# Designing a minibinder against the SsrA-binding protein

## The target and its site

The target is the bacterial SsrA-binding protein, which works with tmRNA to rescue stalled ribosomes. The sequence used here may be only one domain of it.

Target sequence: MSAEISVNRKALRDYHILERFEAGLELKGTEVKSIRLGLANINNAFARVENGQAYVYDIDIQPYVRASFEQHESKRIRRLLLHKQEIDRLFGQTQIKGHTLVALRLYWKDARVKIEIAVGKGKEAGDKRQDLKAKATKRETDREVARFNKKHA

The binder is an 83-residue minibinder.

Starting design: SIDLIIALMAATLLKIIDLKEKGLDKKLIEKLRKIFEKLFKIWEKKQKEYDKEHGNDPNDPDSKWWKKVANQMKKRFKELFAQ

Predicted structure:
Amino acid sequence: MSAEISVNRKALRDYHILERFEAGLELKGTEVKSIRLGLANINNAFARVENGQAYVYDIDIQPYVRASFEQHESKRIRRLLLHKQEIDRLFGQTQIKGHTLVALRLYWKDARVKIEIAVGKGKEAGDKRQDLKAKATKRETDREVARFNKKHA
Amino acid sequence: SIDLIIALMAATLLKIIDLKEKGLDKKLIEKLRKIFEKLFKIWEKKQKEYDKEHGNDPNDPDSKWWKKVANQMKKRFKELFAQ
């Protein structure tokens, strides 16, 4: 039975998801305990392929005991456990302009931690003026809804 | 210390999780539930005292870390007992 641990909502907002892969994750025992305690956050995580291996960056797994000499670093680089064919596929995808590797979610499967890695293509990224315009329009829309609600209170 | 309270909260919650996974000892689980709730209240009090003594600085790295961990554990705790 699978149970969700953390979802990268930023990645789901910012990327068109082209392809998904289920990977294992190389973890320290203290990190597994932290995950059980709810101390993992994947919201900024991304992946890279280097020297024939896949790694995930910026998964935040907080230590639960600071004074312990066995404590892990919260955002250390962690190795992804994937078949070689999958690593080769991911590497090829990173060579395509505009494609990036993101981590989408972290979950339990059969009492093991799994991570979903995706090939994403950035949504039209770069027009910060249009993004600011969209926020301003939303803010104005939110004000109109608030005024309407006051009128009907 | 606040580090000790956090460690005790974690140990208590890990034990609850272990017992619930094994489907055992409903009475002990309920005792541990109450202990966790008490520890969280103690943490809240100590955290408030610490913040006041340190100028209520929102960027205090120890305060940020303690709050992050305590609140994440509380969320997990609530999920375990949701009906």

The target site combines a helical stretch (Lys33, Arg36, Leu37) with loops holding Gly38, Leu39 and the run from Gln62 to Arg66. It is greasy around the leucines and positively charged at the arginines. The binder meets it with helices 1 and 3. In helix 1, Ala10, Leu13 and Leu14 pack around target Leu37, and Glu21 forms a salt bridge with target Arg36. In helix 3, Trp65 covers target Pro63 and Arg66, while Val69 and Gln72 rest on target Leu39. Binder Asp3 and Asp62 both pair with target Arg66.

All structures and binding outcomes here are computed, not measured, and await experimental confirmation.

## W65Y

The first mutation is W65Y, in helix 3, and its predicted consequence is that binding improves. The mutation is kept. Trp65 hydrogen-bonds to target Gln62 and packs on Pro63 and Arg66. Tyr65 keeps the packing but hydrogen-bonds to the backbone of Pro63 instead. Neighboring Trp66 loses its packing on target Arg66. Perhaps a smaller ring that is still aromatic and polar suits this loop better.

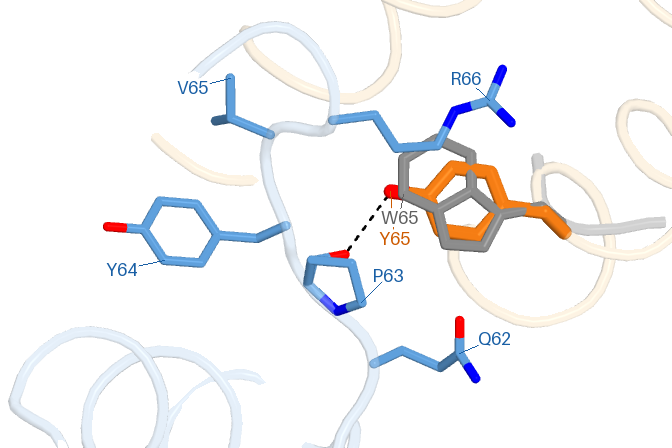
W65Y, with the old side chain in gray, the new one in orange, and target residues Gln62, Pro63, Tyr64, Val65 and Arg66 in blue. Only one of the repeated predictions is pictured each time, with dashes for its possible hydrogen bonds; the text counts only contacts that most of the models share.

## L14R/V69L

Next come L14R in helix 1 and V69L in helix 3. Together they appear to impair predicted binding severely, so the working design stays as it was. Before the change, Leu14 packs on target Lys33 and Leu37, and Val69 on Leu39 and Gln62. Afterwards the model gives no reliable placement, so there are no new contacts to read. Arginine brings positive charge towards Lys33 and Arg36, a likely problem, but the pair is not separated.

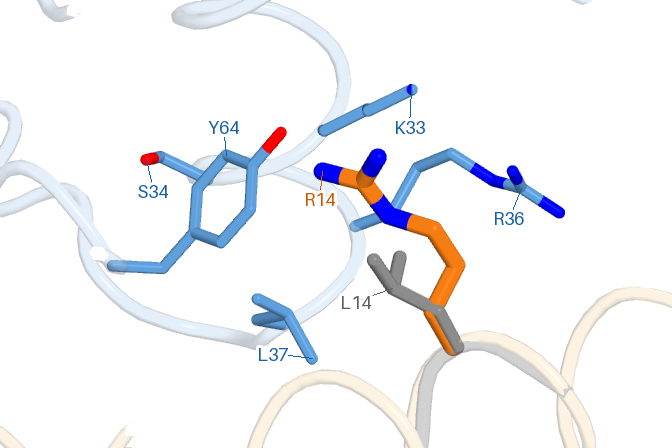
L14R laid onto the earlier design's pose, with target residues Lys33, Ser34, Arg36, Leu37 and Tyr64.

## Q72Y

Q72Y changes one helix 3 residue facing target Leu39. By the model's estimate, it appears to compromise binding badly, and the mutation is dropped. Gln72 packs on Leu39; with Tyr72, the binder no longer has a trustworthy predicted position. Tyrosine is bulkier and more rigid than glutamine, so crowding is a reasonable suspicion, though no contacts are available to confirm it.

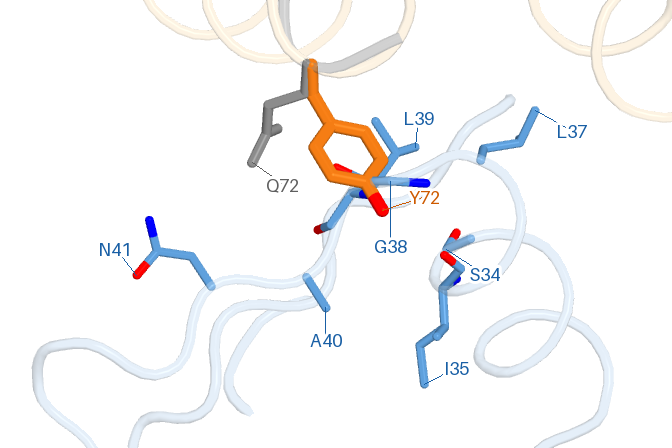
Q72Y laid onto the earlier design's pose, with target residues Ser34, Ile35, Leu37, Gly38, Leu39, Ala40 and Asn41.

## L14A/Y65W

This design trims Leu14 to alanine and returns position 65 to tryptophan. Flag on L14A/Y65W: a large predicted affinity loss. The working design keeps Leu14 and Tyr65. Leu14 packs on target Lys33 and Leu37, and Tyr65 on Pro63 and Arg66, but the variant's placement is too uncertain to show what replaces them. The starting design carries Trp65 and still docks, so the lost leucine bulk is the likelier culprit, though this pair cannot prove it.

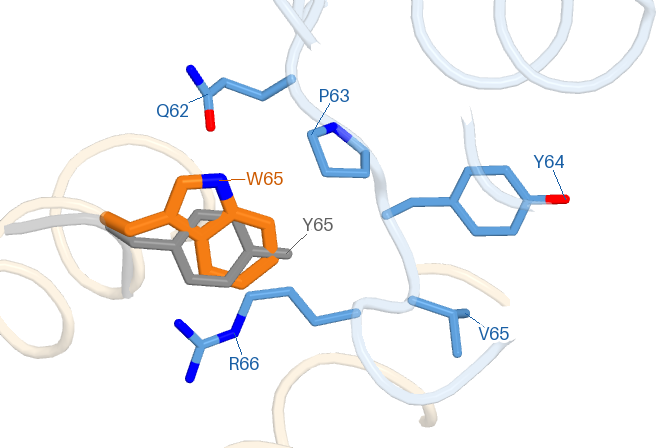
Y65W laid onto the earlier design's pose, with target residues Gln62, Pro63, Tyr64, Val65 and Arg66.

## W66R/Q72K

Two helix 3 mutations arrive together: W66R and Q72K. With them, the predicted association with the target seems to improve, and both are carried forward. Trp66 has only marginal contact with target Arg66, and its replacement, also an arginine, places positive charge near positive charge. Lys72 packs on target Leu39 just as Gln72 does. Neither change in contacts explains the gain, and the two mutations are not tested apart.

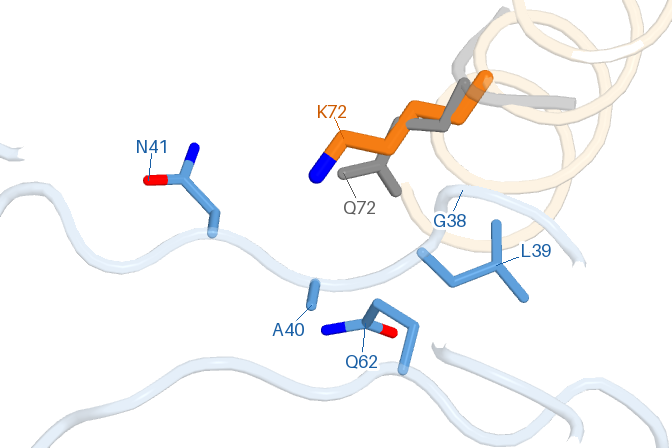
Q72K, with target residues Gly38, Leu39, Ala40, Asn41 and Gln62.

## E21R/Y65N

Here helix 1 takes E21R and helix 3 takes Y65N. Carrying both, the binder is predicted to be impaired relative to the working design, which therefore keeps Glu21 and Tyr65. Glu21 forms a salt bridge with target Arg36; Arg21 sets like charges side by side. Tyr65 hydrogen-bonds to the Pro63 backbone and packs on Pro63 and Arg66, whereas Asn65 has only a weak touch on Gln62. Either loss could contribute.

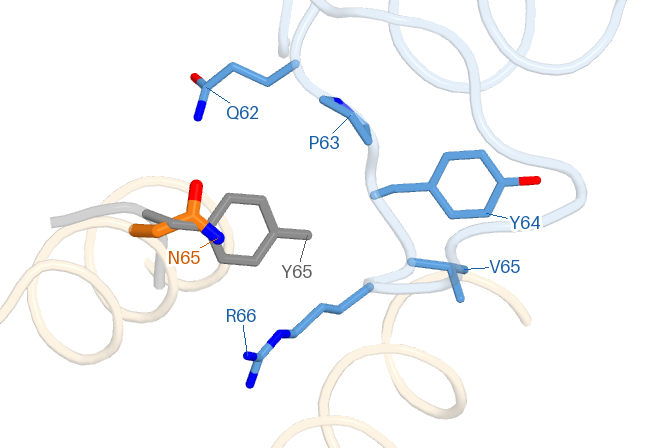
Y65N, with target residues Gln62, Pro63, Tyr64, Val65 and Arg66.

## L8G

L8G strips a helix 1 side chain down to hydrogen, and its predicted consequence is that binding holds, with no clear difference. The working design keeps Leu8. Neither residue makes a lasting contact with the target, so there is little at the interface to lose.

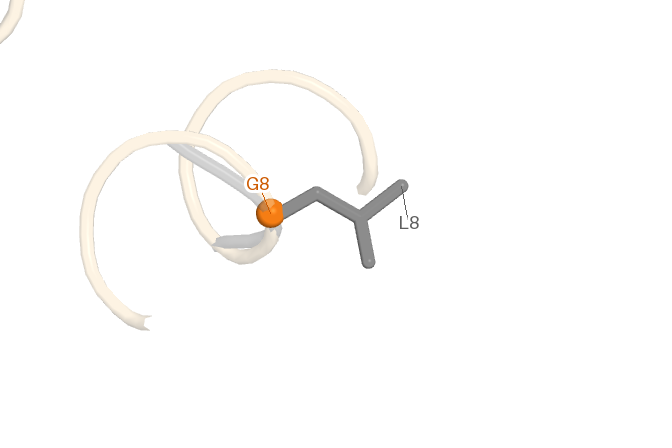
L8G, with the old binder laid onto the new pose and no target residue close enough to be drawn.

## A10G

A10G removes a single methyl group from helix 1. It appears to improve predicted binding, and Gly10 joins the working design. Ala10 packs on target Leu37 and Tyr64, while Gly10 only grazes them. In exchange, Leu14 and Val69 now both pack on Tyr64, although Arg76 loses its packing on Gly38. The smaller residue may simply leave Tyr64 room to meet its larger neighbors.

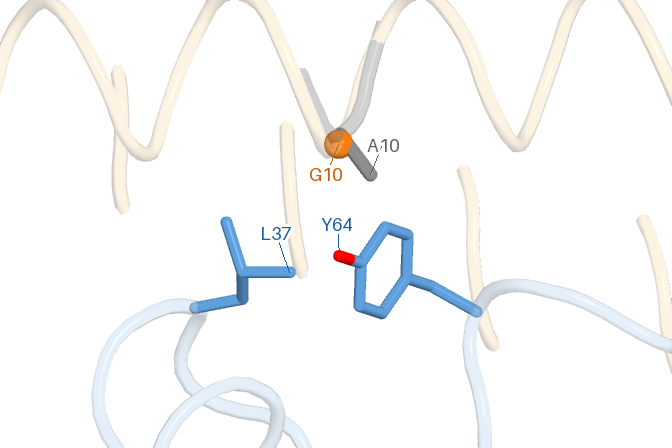
A10G, with target residues Leu37 and Tyr64.

## A11D/K68S

A11D in helix 1 is paired with K68S in helix 3. By the model's estimate, the pair appears to boost binding, and both mutations are kept. Ala11 has slight contact with target Tyr64; Asp11 hydrogen-bonds to it. Lys68 gives up a salt bridge with target Asp60 and packing on Gln62, and Ser68 hydrogen-bonds to Gln62. Elsewhere, Asp18 gains a salt bridge with Arg36, Val69 packs on Gln62, and Lys72 hydrogen-bonds to Gln62. The added polar contacts may help, but credit cannot be divided between the two.

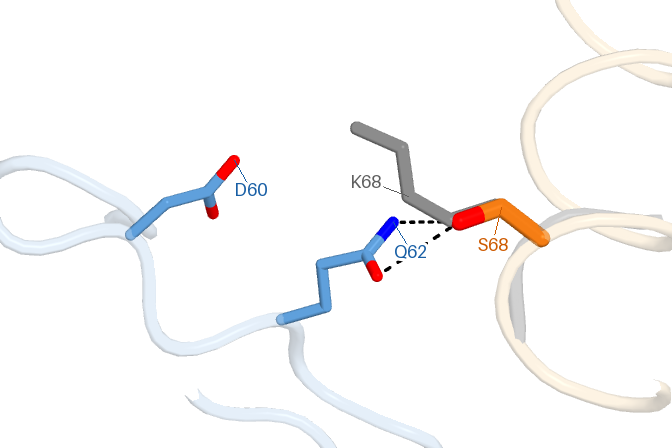
K68S, with target residues Asp60 and Gln62.

## D11E

D11E lengthens the new acid by one carbon. Flag on D11E: a probable no-op for predicted affinity. Asp11 stays. Glu11 keeps the hydrogen bond to target Tyr64 and adds some packing on it, but that extra contact brings no clear gain. Preserving the hydrogen bond may be what matters.

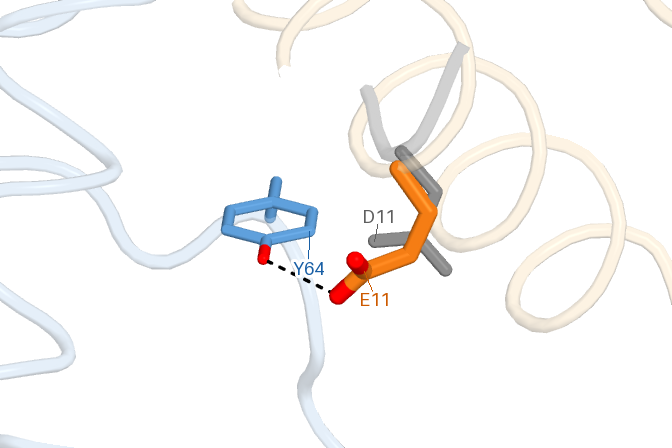
D11E, with target residue Tyr64.

## L13V/L14M

L13V and L14M reshape two neighboring greasy residues in helix 1. With them, the predicted association seems to deteriorate, and both leucines remain. Val13 still packs on target Leu37, as Leu13 does. Met14 holds Lys33, Arg36 and Leu37 but loses Leu14's packing on Tyr64. That lost contact is a plausible cause, though the smaller Val13 could also play a part.

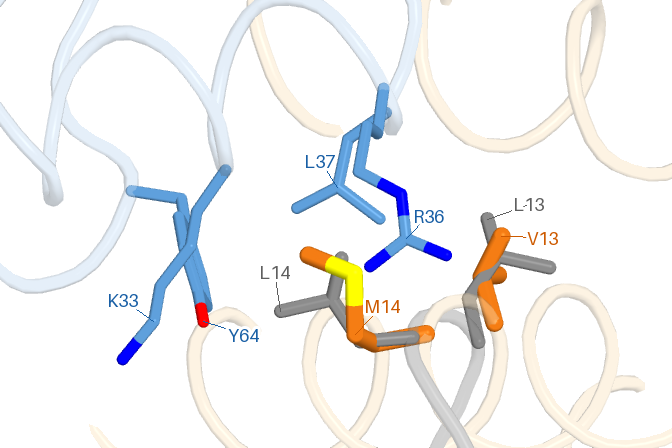
L14M and L13V, with target residues Lys33, Arg36, Leu37 and Tyr64.

## A7S

A7S adds a hydroxyl near the start of helix 1. Carrying it, the binder is predicted to be essentially unchanged relative to the working design, which retains Ala7. Ala7 lightly touches target Tyr64 and Val65, and Ser7 packs on Val65. The change is small in size, and so is its apparent effect.

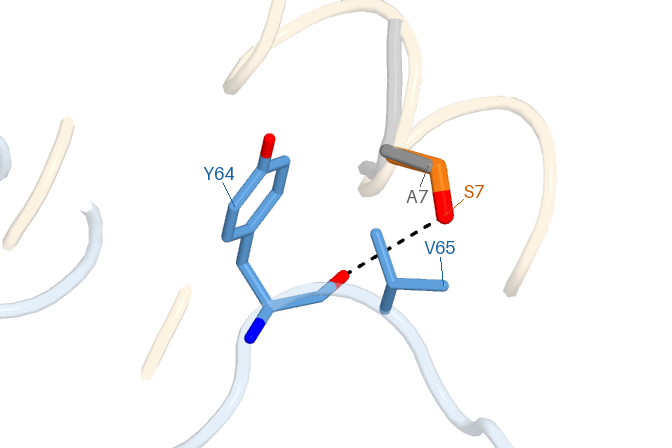
A7S, with target residues Tyr64 and Val65.

## E21Q

E21Q removes the negative charge at position 21 while nearly preserving its size. The predicted consequence is that binding holds, and Glu21 is left in place. The salt bridge between Glu21 and target Arg36 disappears, leaving Gln21 with a faint contact. Asp18 also pairs with Arg36, which may be why one lost charge matters little.

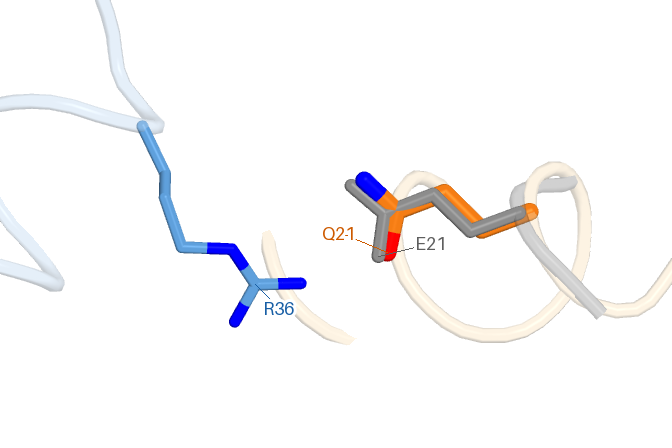
E21Q, with target residue Arg36.

## D11N

D11N keeps the shape of the aspartate but removes its charge. It appears to have no clear effect on predicted binding, so Asp11 stays. Asn11 hydrogen-bonds to target Tyr64 as Asp11 does, and also packs on it. Alongside D11E, this suggests that position 11 needs a polar partner for Tyr64 more than a negative charge.

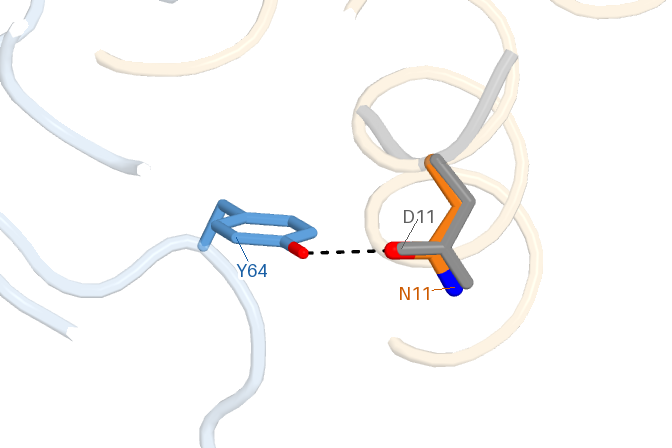
D11N, with target residue Tyr64.

## L14D/K72H

This design combines L14D in helix 1 with K72H in helix 3. By the model's estimate, it appears to compromise binding heavily, and neither mutation is adopted. Leu14 packs on target Lys33, Arg36, Leu37 and Tyr64; Lys72 packs on Leu39 and hydrogen-bonds to Gln62. The variant has no dependable pose to compare. Putting a charged aspartate in a greasy contact is a likely cost, but histidine's share is unknown.

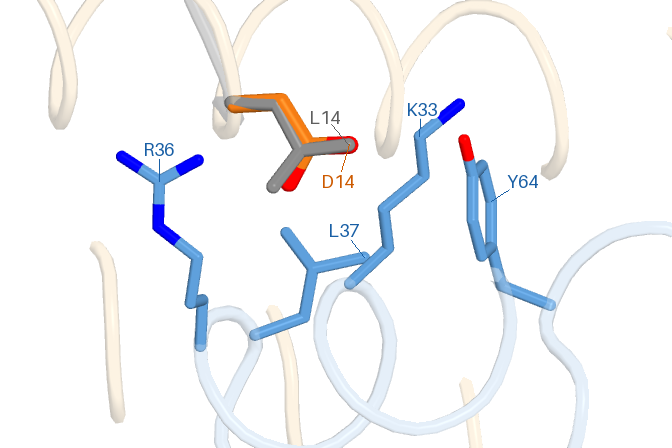
L14D laid onto the earlier design's pose, with target residues Lys33, Arg36, Leu37 and Tyr64.

## L13Y

L13Y places a large aromatic ring in the middle of helix 1. Flag on L13Y: a large predicted affinity loss. Leu13 remains. Tyr13 still packs on target Leu37, but Arg76, across in helix 3, loses its hydrogen bond to the backbone of Arg36. The extra bulk may disturb the fit; the contacts alone do not account for so large a fall.

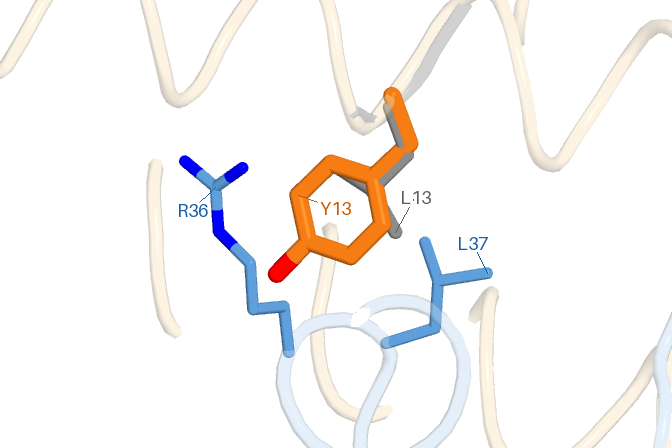
L13Y, with target residues Arg36 and Leu37.

## Y65Q

Y65Q swaps the aromatic ring for a flexible amide. With it, the predicted association seems to hold, and the working design keeps Tyr65. Gln65 loses the hydrogen bond to the Pro63 backbone but still packs on target Arg66, where Asp3 adds packing of its own. Those retained and added contacts may offset the loss.

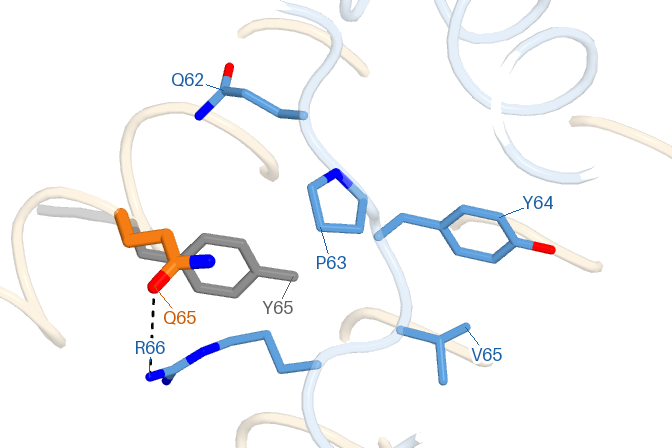
Y65Q, with target residues Gln62, Pro63, Tyr64, Val65 and Arg66.

## K72P/R76A

K72P and R76A both alter helix 3. Carrying them, the binder is predicted to be impaired relative to the working design, which keeps Lys72 and Arg76. Pro72 still packs on target Leu39 but loses the hydrogen bond to Gln62. Ala76 loses Arg76's hydrogen bond to the Arg36 backbone and most of its contact with Leu37. Ser68 and Val69 also let go of Gln62. Proline tends to disrupt helices, which may add to the damage, but the two effects are not separated.

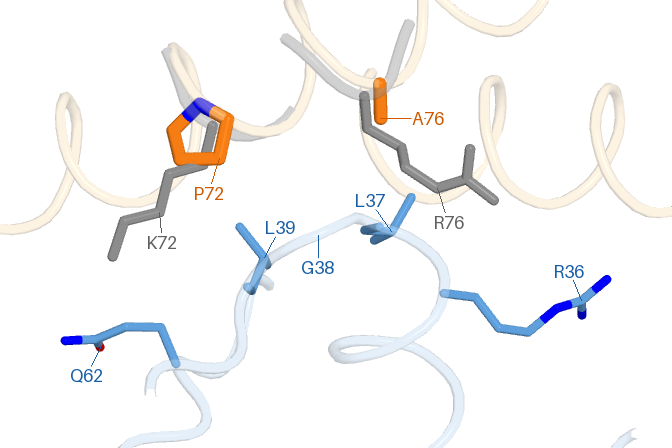
K72P and R76A, with target residues Arg36, Leu37, Gly38, Leu39 and Gln62.

## The final design

The best design carries A10G, A11D, W65Y, W66R, K68S and Q72K, and its predicted improvement over the start is large.

Final design: SIDLIIALMGDTLLKIIDLKEKGLDKKLIEKLRKIFEKLFKIWEKKQKEYDKEHGNDPNDPDSKYRKSVANKMKKRFKELFAQ

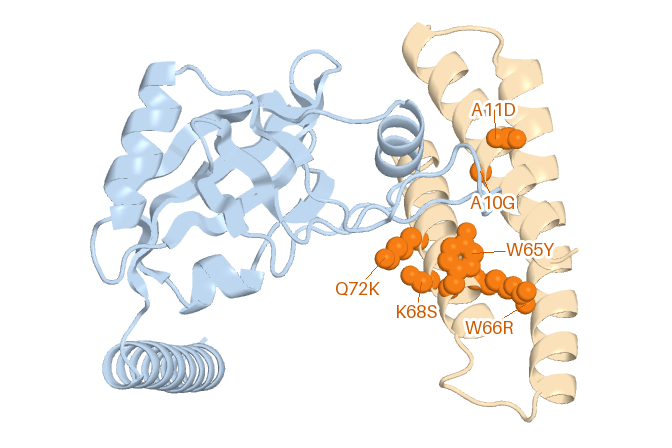
The whole final complex, with the target in pale blue, the binder in pale orange, and side chains that differ from the start as orange spheres.

## What this target wants from a binder

The predictions favor a greasy helix 1 core. Leu14 spans Lys33, Arg36, Leu37 and Tyr64, and every replacement tried there accompanies a loss, though always with a second mutation. Leu13 should stay medium-sized, since tyrosine alone is costly. Glycine at 10 is favored over alanine, and position 11 suits a polar side chain that hydrogen-bonds to Tyr64, charged or not.

Around the target's arginines, acids are the natural match: Asp18 and Glu21 for Arg36, Asp3 and Asp62 for Arg66. Glu21 is replaceable by glutamine; arginine there is suspect, but tested only alongside Y65N.

In helix 3, position 65 favors tyrosine over tryptophan, with glutamine about as good. Position 72 favors a long, flexible side chain such as lysine over Leu39 and Gln62; tyrosine is strongly disfavored, while histidine and proline appear only in losing pairs. Arg76 looks worth keeping, on similarly shared evidence. The separate values of Arg66 and Ser68 remain unknown. Above all, avoid placing charge or excess bulk in the leucine-lined center.